Interface edits in a nanobody designed against an ATP synthase delta/epsilon subunit

The starting design was a 123-residue nanobody (VHH) that lay across several strands and adjoining loops of its target, a bacterial ATP synthase F1 complex delta/epsilon subunit N-terminal domain-containing protein. All structures and effects on binding were computed predictions, not measurements.

Target sequence: MRVSVISAERSVFDGEAESVVAPAYDGLVGILPRHAPFMTLLGEGIVRIRKSGTGEVTTRLEVKGGFLQVASNVVRIVARSARPADA

Starting design: EVQLVESGGGLVQAGGSLRLSCAASGFTSDLYIVGWYRQAPGKQRVVVASIDIFGTTKYSNSVKGRFTISRDNAKNTVYLQMNSLKPEDTAVYYCAKHVLREYGDSLRRKDYWGQGTQVTVSS

Residues were numbered sequentially along each chain, not by an antibody scheme. In the binder's CDR2, Ser50 and Lys58 hydrogen-bonded to target Tyr25, and Lys58 also formed a salt bridge with target Asp26. Binder Asp52 hydrogen-bonded to the backbone of target Met39, while binder Phe54 rested on target Pro37 and Phe38. Ile33 of CDR1 covered target Met39, Thr40 and Leu41, the last of which also met binder Tyr37, Val47 and His98. CDR3 extended over target Phe67, Arg76 and Val78.

(1) Leu100→Trp in CDR3 was predicted to weaken binding relative to the starting design, which remained the incumbent, or best design so far. The leucine had rested against target Phe67, whereas the variant could not be placed reliably on the target. The much larger indole may not have fitted the space beside that ring.

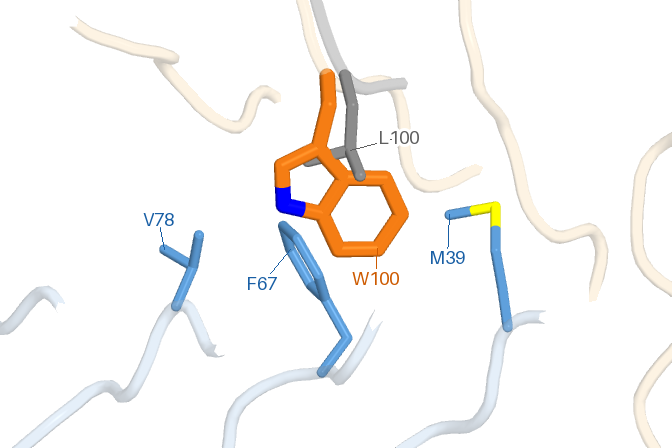
Leu100→Trp overlaid on the earlier pose near target Met39, Phe67 and Val78, with the old side chain in gray, the new one in orange and target residues in blue. In every panel, a dashed line is a polar contact in that particular model; the description keeps to bonds found in a majority of the models.

(2) A variant combining Ile33→Met in CDR1 with Tyr59→Lys in CDR2 underperformed the incumbent in silico. Binder Ile33 had sat against target Met39, Thr40 and Leu41, while binder Tyr59 only grazed target Tyr25 and Asp26. No dependable binding mode emerged afterwards. Exchanging a compact, branched side chain for a flexible one may have loosened the fit, but the edits were not separated.

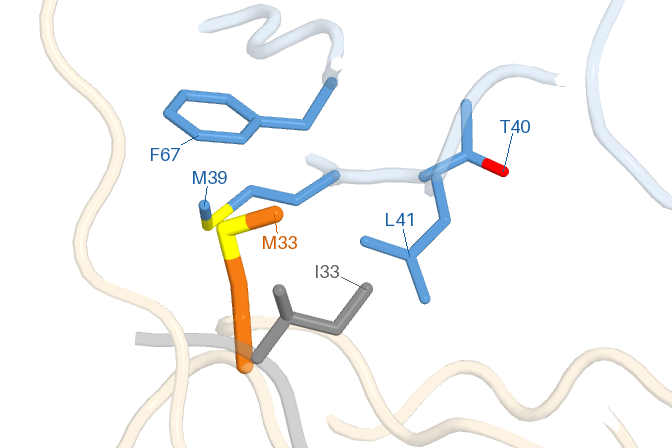
Ile33→Met overlaid on the earlier pose, with target Met39, Thr40, Leu41 and Phe67.

(3) With Phe54→Leu in CDR2, the nanobody was predicted to bind more weakly. The phenyl ring had lain against target Pro37 and Phe38, and without it the binder's position became uncertain. Proline and aromatic residues both pair well with flat rings, suggesting that hydrophobicity alone was insufficient here.

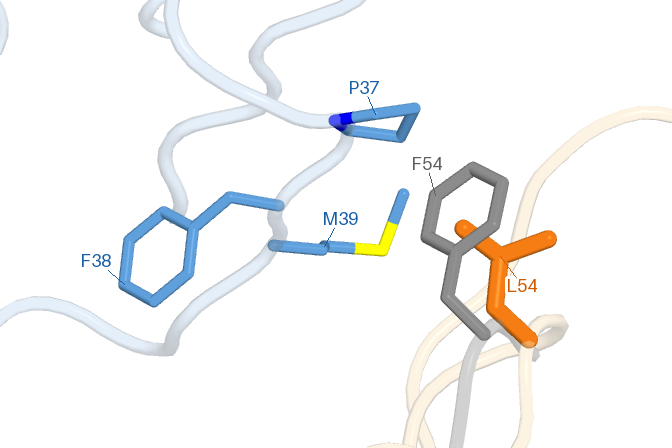
Phe54→Leu beside target Pro37, Phe38 and Met39.

(4) Lys58→Tyr in CDR2 and Glu102→Gln in CDR3 were together predicted to weaken binding. Binder Lys58 had formed a salt bridge with target Asp26, as had binder Glu102 with target Arg76. Neutral replacements could sustain neither pairing, which offered a plausible explanation, although the variant's geometry was unresolved and neither edit could be singled out.

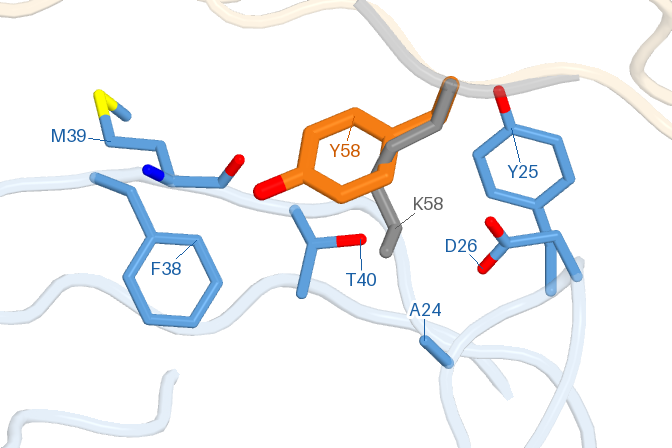
Lys58→Tyr overlaid on the earlier pose, with target Tyr25, Asp26, Phe38 and Thr40.

(5) The CDR2 edit Asp52→Lys underperformed in silico. The aspartate had touched target Met39 and hydrogen-bonded to its backbone, but the lysine variant gave no trustworthy complex. A short carboxylate can accept a hydrogen bond from a backbone amide, a role that the long, positive lysine probably could not fill.

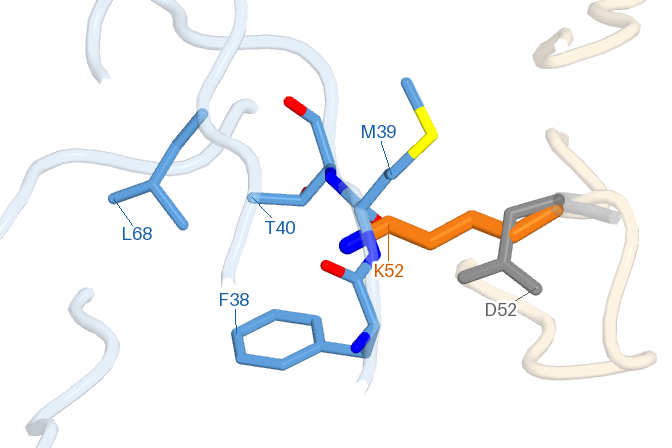
Asp52→Lys overlaid on the earlier pose, with target Phe38, Met39, Thr40 and Leu68.

(6) Pairing Phe54→Leu with Tyr59→Phe gave a variant predicted to bind more weakly than the incumbent, still the starting design. It lacked both the ring that had met target Pro37 and Phe38 and the hydroxyl of the peripheral binder Tyr59, and its placement was unreliable. Because Phe54→Leu had underperformed alone, that edit could have accounted for the result.

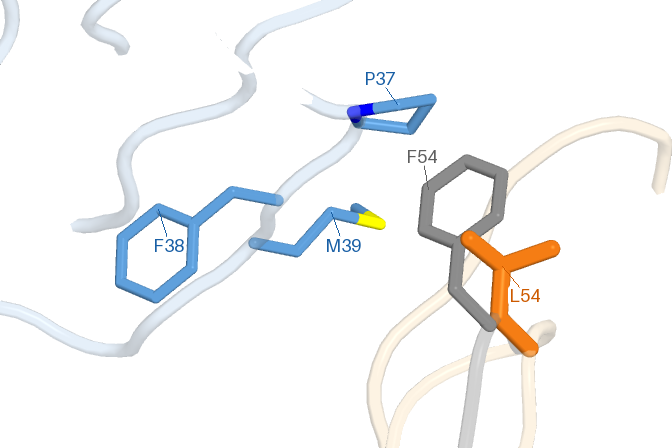
Phe54→Leu in the paired variant, with target Pro37, Phe38 and Met39.

(7) Leu31→Asn in CDR1, together with Lys58→Arg in CDR2, outperformed the incumbent in silico by a wide margin. Binder Leu31 had scarcely reached target Gln69, whereas the asparagine hydrogen-bonded to it. Binder Arg58 kept the backbone hydrogen bond to target Tyr25, the salt bridge with Asp26 and the contact with Thr40, and additionally reached target Phe38. A polar partner for the glutamine and a broader cationic group may both have helped, but their shares were unknown. Both edits were carried forward.

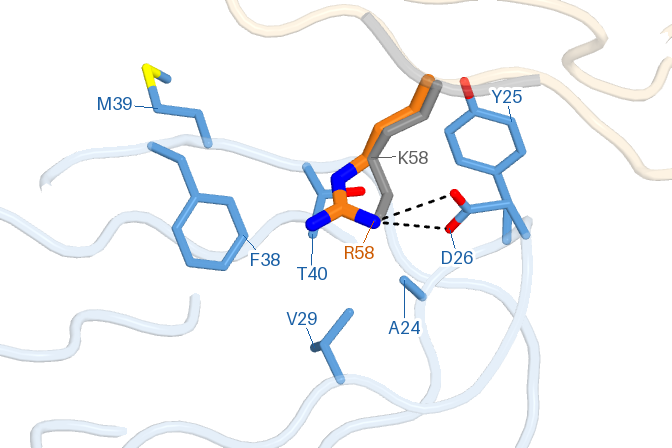
Lys58→Arg among target Tyr25, Asp26, Phe38 and Thr40.

(8) Asn31→Tyr and Asp52→Phe, applied to the new incumbent, were predicted to weaken binding greatly. The replaced residues had hydrogen-bonded to target Gln69 and the target Met39 backbone, respectively, and the variant had no well-defined orientation. Bulky rings at these small polar positions could have cost hydrogen bonds, caused crowding, or both.

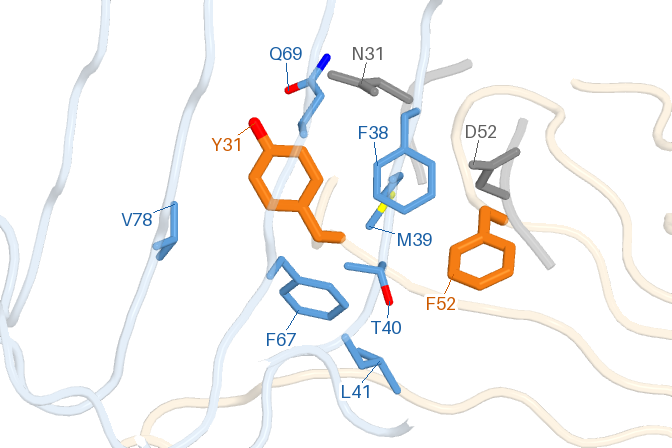
Asn31→Tyr and Asp52→Phe near target Phe38, Met39, Thr40, Phe67 and Gln69.

(9) Leu107→Met in CDR3 left predicted binding essentially unchanged and was not adopted. The leucine had contacted target Arg76 and Val78, while the methionine kept Arg76 and exchanged Val78 for target Ile6. The trade between nonpolar contacts was apparently even.

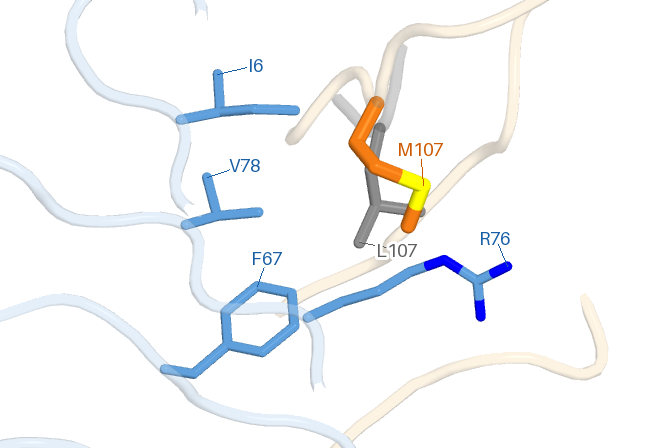
Leu107→Met with target Ile6, Phe67, Arg76 and Val78.

(10) At the same position, Leu107→Val performed on a par with the incumbent in silico. The shorter side chain touched target Ile6 instead of Arg76 and Val78. Elsewhere, binder Arg58 gained a hydrogen bond to target Thr40, and binder Phe54 lost a contact with target Met39 present in the incumbent. Position 107 thus appeared to tolerate differently shaped hydrophobic residues, and leucine was retained.

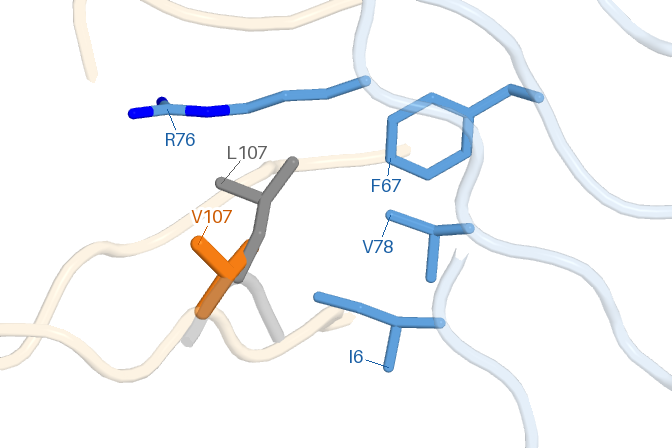
Leu107→Val with target Ile6, Phe67, Arg76 and Val78.

(11) A variant carrying Phe54→Leu and Leu100→Gly was predicted to bind far more weakly. In the incumbent, binder Phe54 covered target Pro37, Phe38 and Met39, and binder Leu100 met target Met39 and Phe67. The edited binder found no convincing position. Glycine removed a nonpolar side chain and may have made CDR3 more flexible, but its effect was not isolated from the loss of the ring.

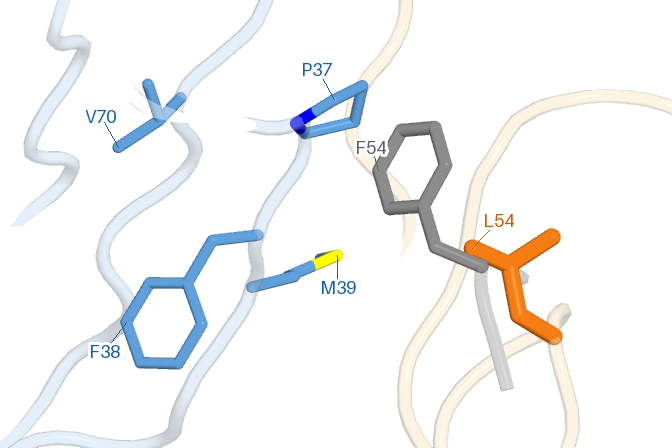
Phe54→Leu with target Pro37, Phe38, Met39 and Val70.

(12) Ile33→Tyr substantially underperformed the incumbent in silico. The isoleucine's close fit against target Met39, Thr40 and Leu41 gave way to an uncertain complex. This single edit showed that position 33 was sensitive in its own right, probably because the site had little room for a large ring with a polar tip.

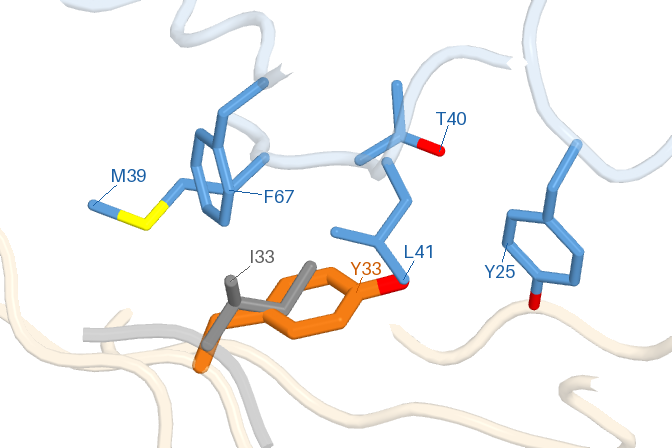
Ile33→Tyr with target Tyr25, Met39, Thr40, Leu41 and Phe67.

(13) Phe54→Tyr was predicted to strengthen binding. The tyrosine preserved the contacts with target Pro37, Phe38 and Met39 and added a hydrogen bond to target Gln69. Taken with the leucine result, this suggested that the site favored an aromatic ring and had a polar partner within reach of a hydroxyl at its edge. The variant became the incumbent.

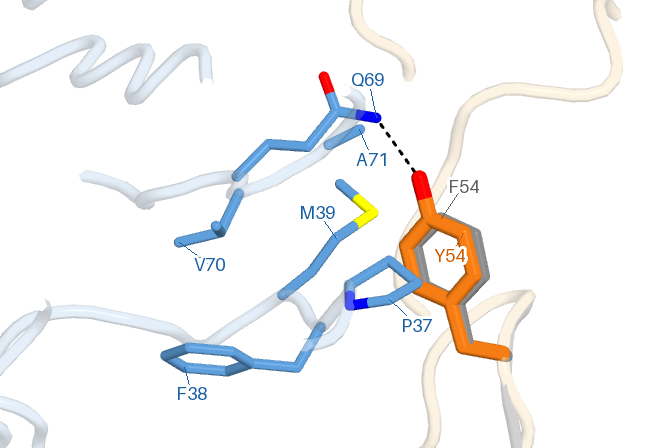
Phe54→Tyr with target Pro37, Phe38, Met39 and Gln69.

(14) After Arg109→Leu in CDR3, the nanobody was predicted to bind more tightly. The arginine had lain against target Phe67 and Val78, of which the leucine kept only Phe67. Elsewhere, binder Asn31 and Ile53 gained contact with target Met39, and binder Ser106 hydrogen-bonded to the backbone of target Glu9, while binder Glu102 lost its salt bridge with target Arg76. A neutral side chain may have better suited this nonpolar patch, particularly as the arginine had been near the like-charged target Arg80 in the starting design. The wider adjustments could also have contributed. The edit was carried forward.

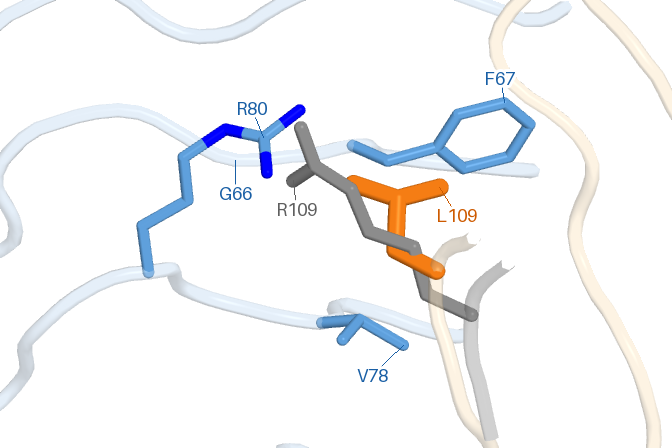
Arg109→Leu with target Gly66, Phe67, Val78 and Arg80.

(15) The CDR3 edits Arg101→Glu and Tyr103→Arg together made no appreciable difference to predicted binding. Neither residue at binder position 101 engaged the target consistently. Binder Arg103 formed a salt bridge with target Glu9, which the tyrosine had only brushed, while binder Asn31 lost contact with target Met39. These changes may have offset each other, or the new ion pair may have been worth little. The incumbent was kept.

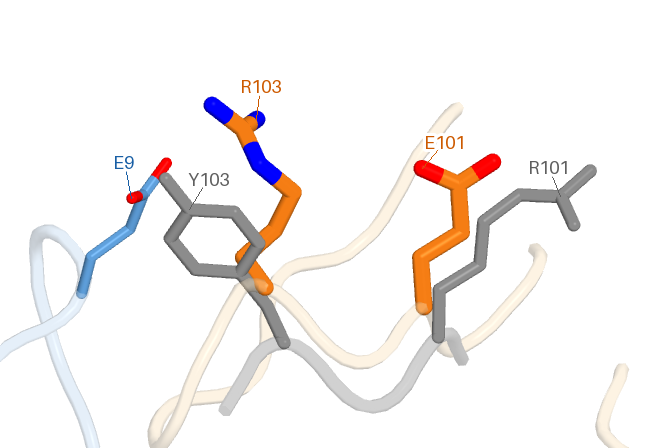
Arg101→Glu and Tyr103→Arg with target Glu9.

(16) Tyr103→Arg alone roughly matched the incumbent in silico and was not retained. Here the tyrosine's marginal contact with target Glu9 was replaced by no persistent interaction, although binder Leu109 gained contact with target Val78. The similar outcomes with and without the salt bridge suggested that position 103 contributed little.

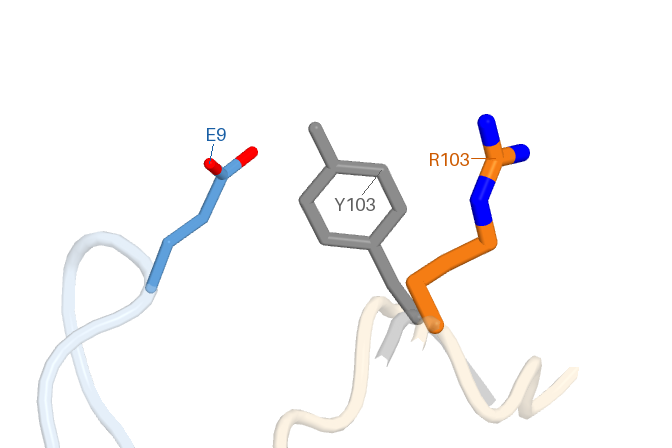
Tyr103→Arg with target Glu9.

(17) Asp111→Trp in CDR3 was predicted to weaken binding, and the incumbent stood. The aspartate had formed a salt bridge with target Arg80, whereas the tryptophan simply lay against that residue. Although an indole can interact favorably with arginine, it apparently did not compensate for the lost charge pairing.

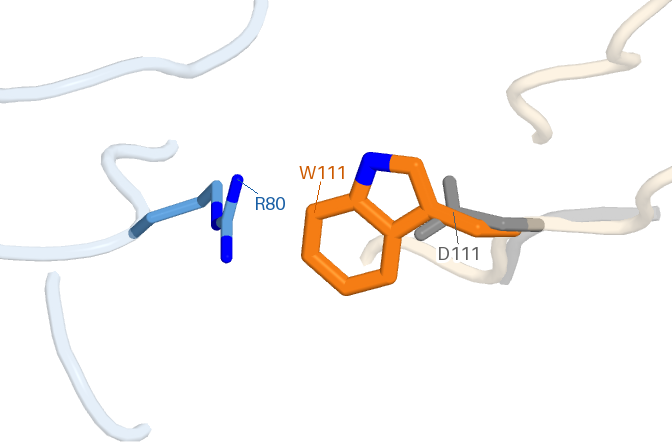
Asp111→Trp with target Arg80.

The best design overall was variant 14, which carried Leu31→Asn, Phe54→Tyr, Lys58→Arg and Arg109→Leu. It far outperformed the starting design in silico, and its interface was predicted with confidence.

Final design: EVQLVESGGGLVQAGGSLRLSCAASGFTSDNYIVGWYRQAPGKQRVVVASIDIYGTTRYSNSVKGRFTISRDNAKNTVYLQMNSLKPEDTAVYYCAKHVLREYGDSLRLKDYWGQGTQVTVSS

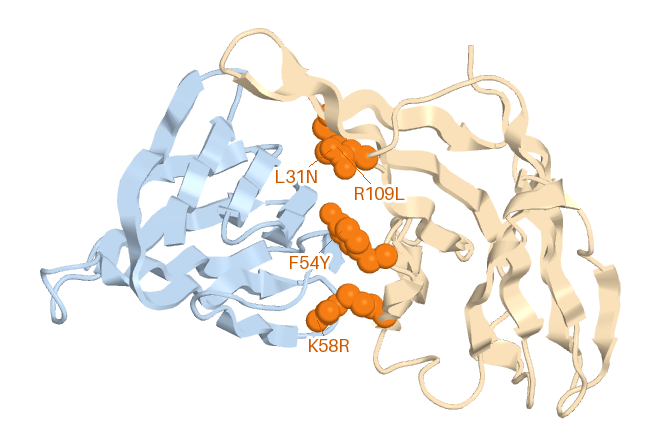
The whole final complex, with the target in pale blue, the binder in pale orange and side chains that differ from the starting design as orange spheres.

Overall, the predictions favored a binder that covered the target stretch from Pro37 to Leu41 with well-fitted side chains and satisfied the polar groups around it. On the binder, this meant a compact, branched hydrophobic residue at 33, a short hydrogen-bond acceptor at 52 and an aromatic ring at 54, preferably tyrosine to reach target Gln69. Asparagine at 31 and arginine at 58 were favored as a pair, facing target Gln69 and Asp26, respectively, while binder Ser50 and Arg58 held target Tyr25. In CDR3, the predictions favored leucines at 100 and 109 against target Phe67 and an acidic residue at 111 opposite target Arg80. Binder Ser106 and Arg108 engaged target Glu9 but were never edited, and positions 101, 103 and 107 tolerated the edits tried.

The predictions disfavored large aromatic residues at binder positions 33, 100 and 111, charge reversal at 52 and loss of the ring at 54. At those positions, they favored keeping the existing shape and charge, and adding a polar group only where the target offered a partner.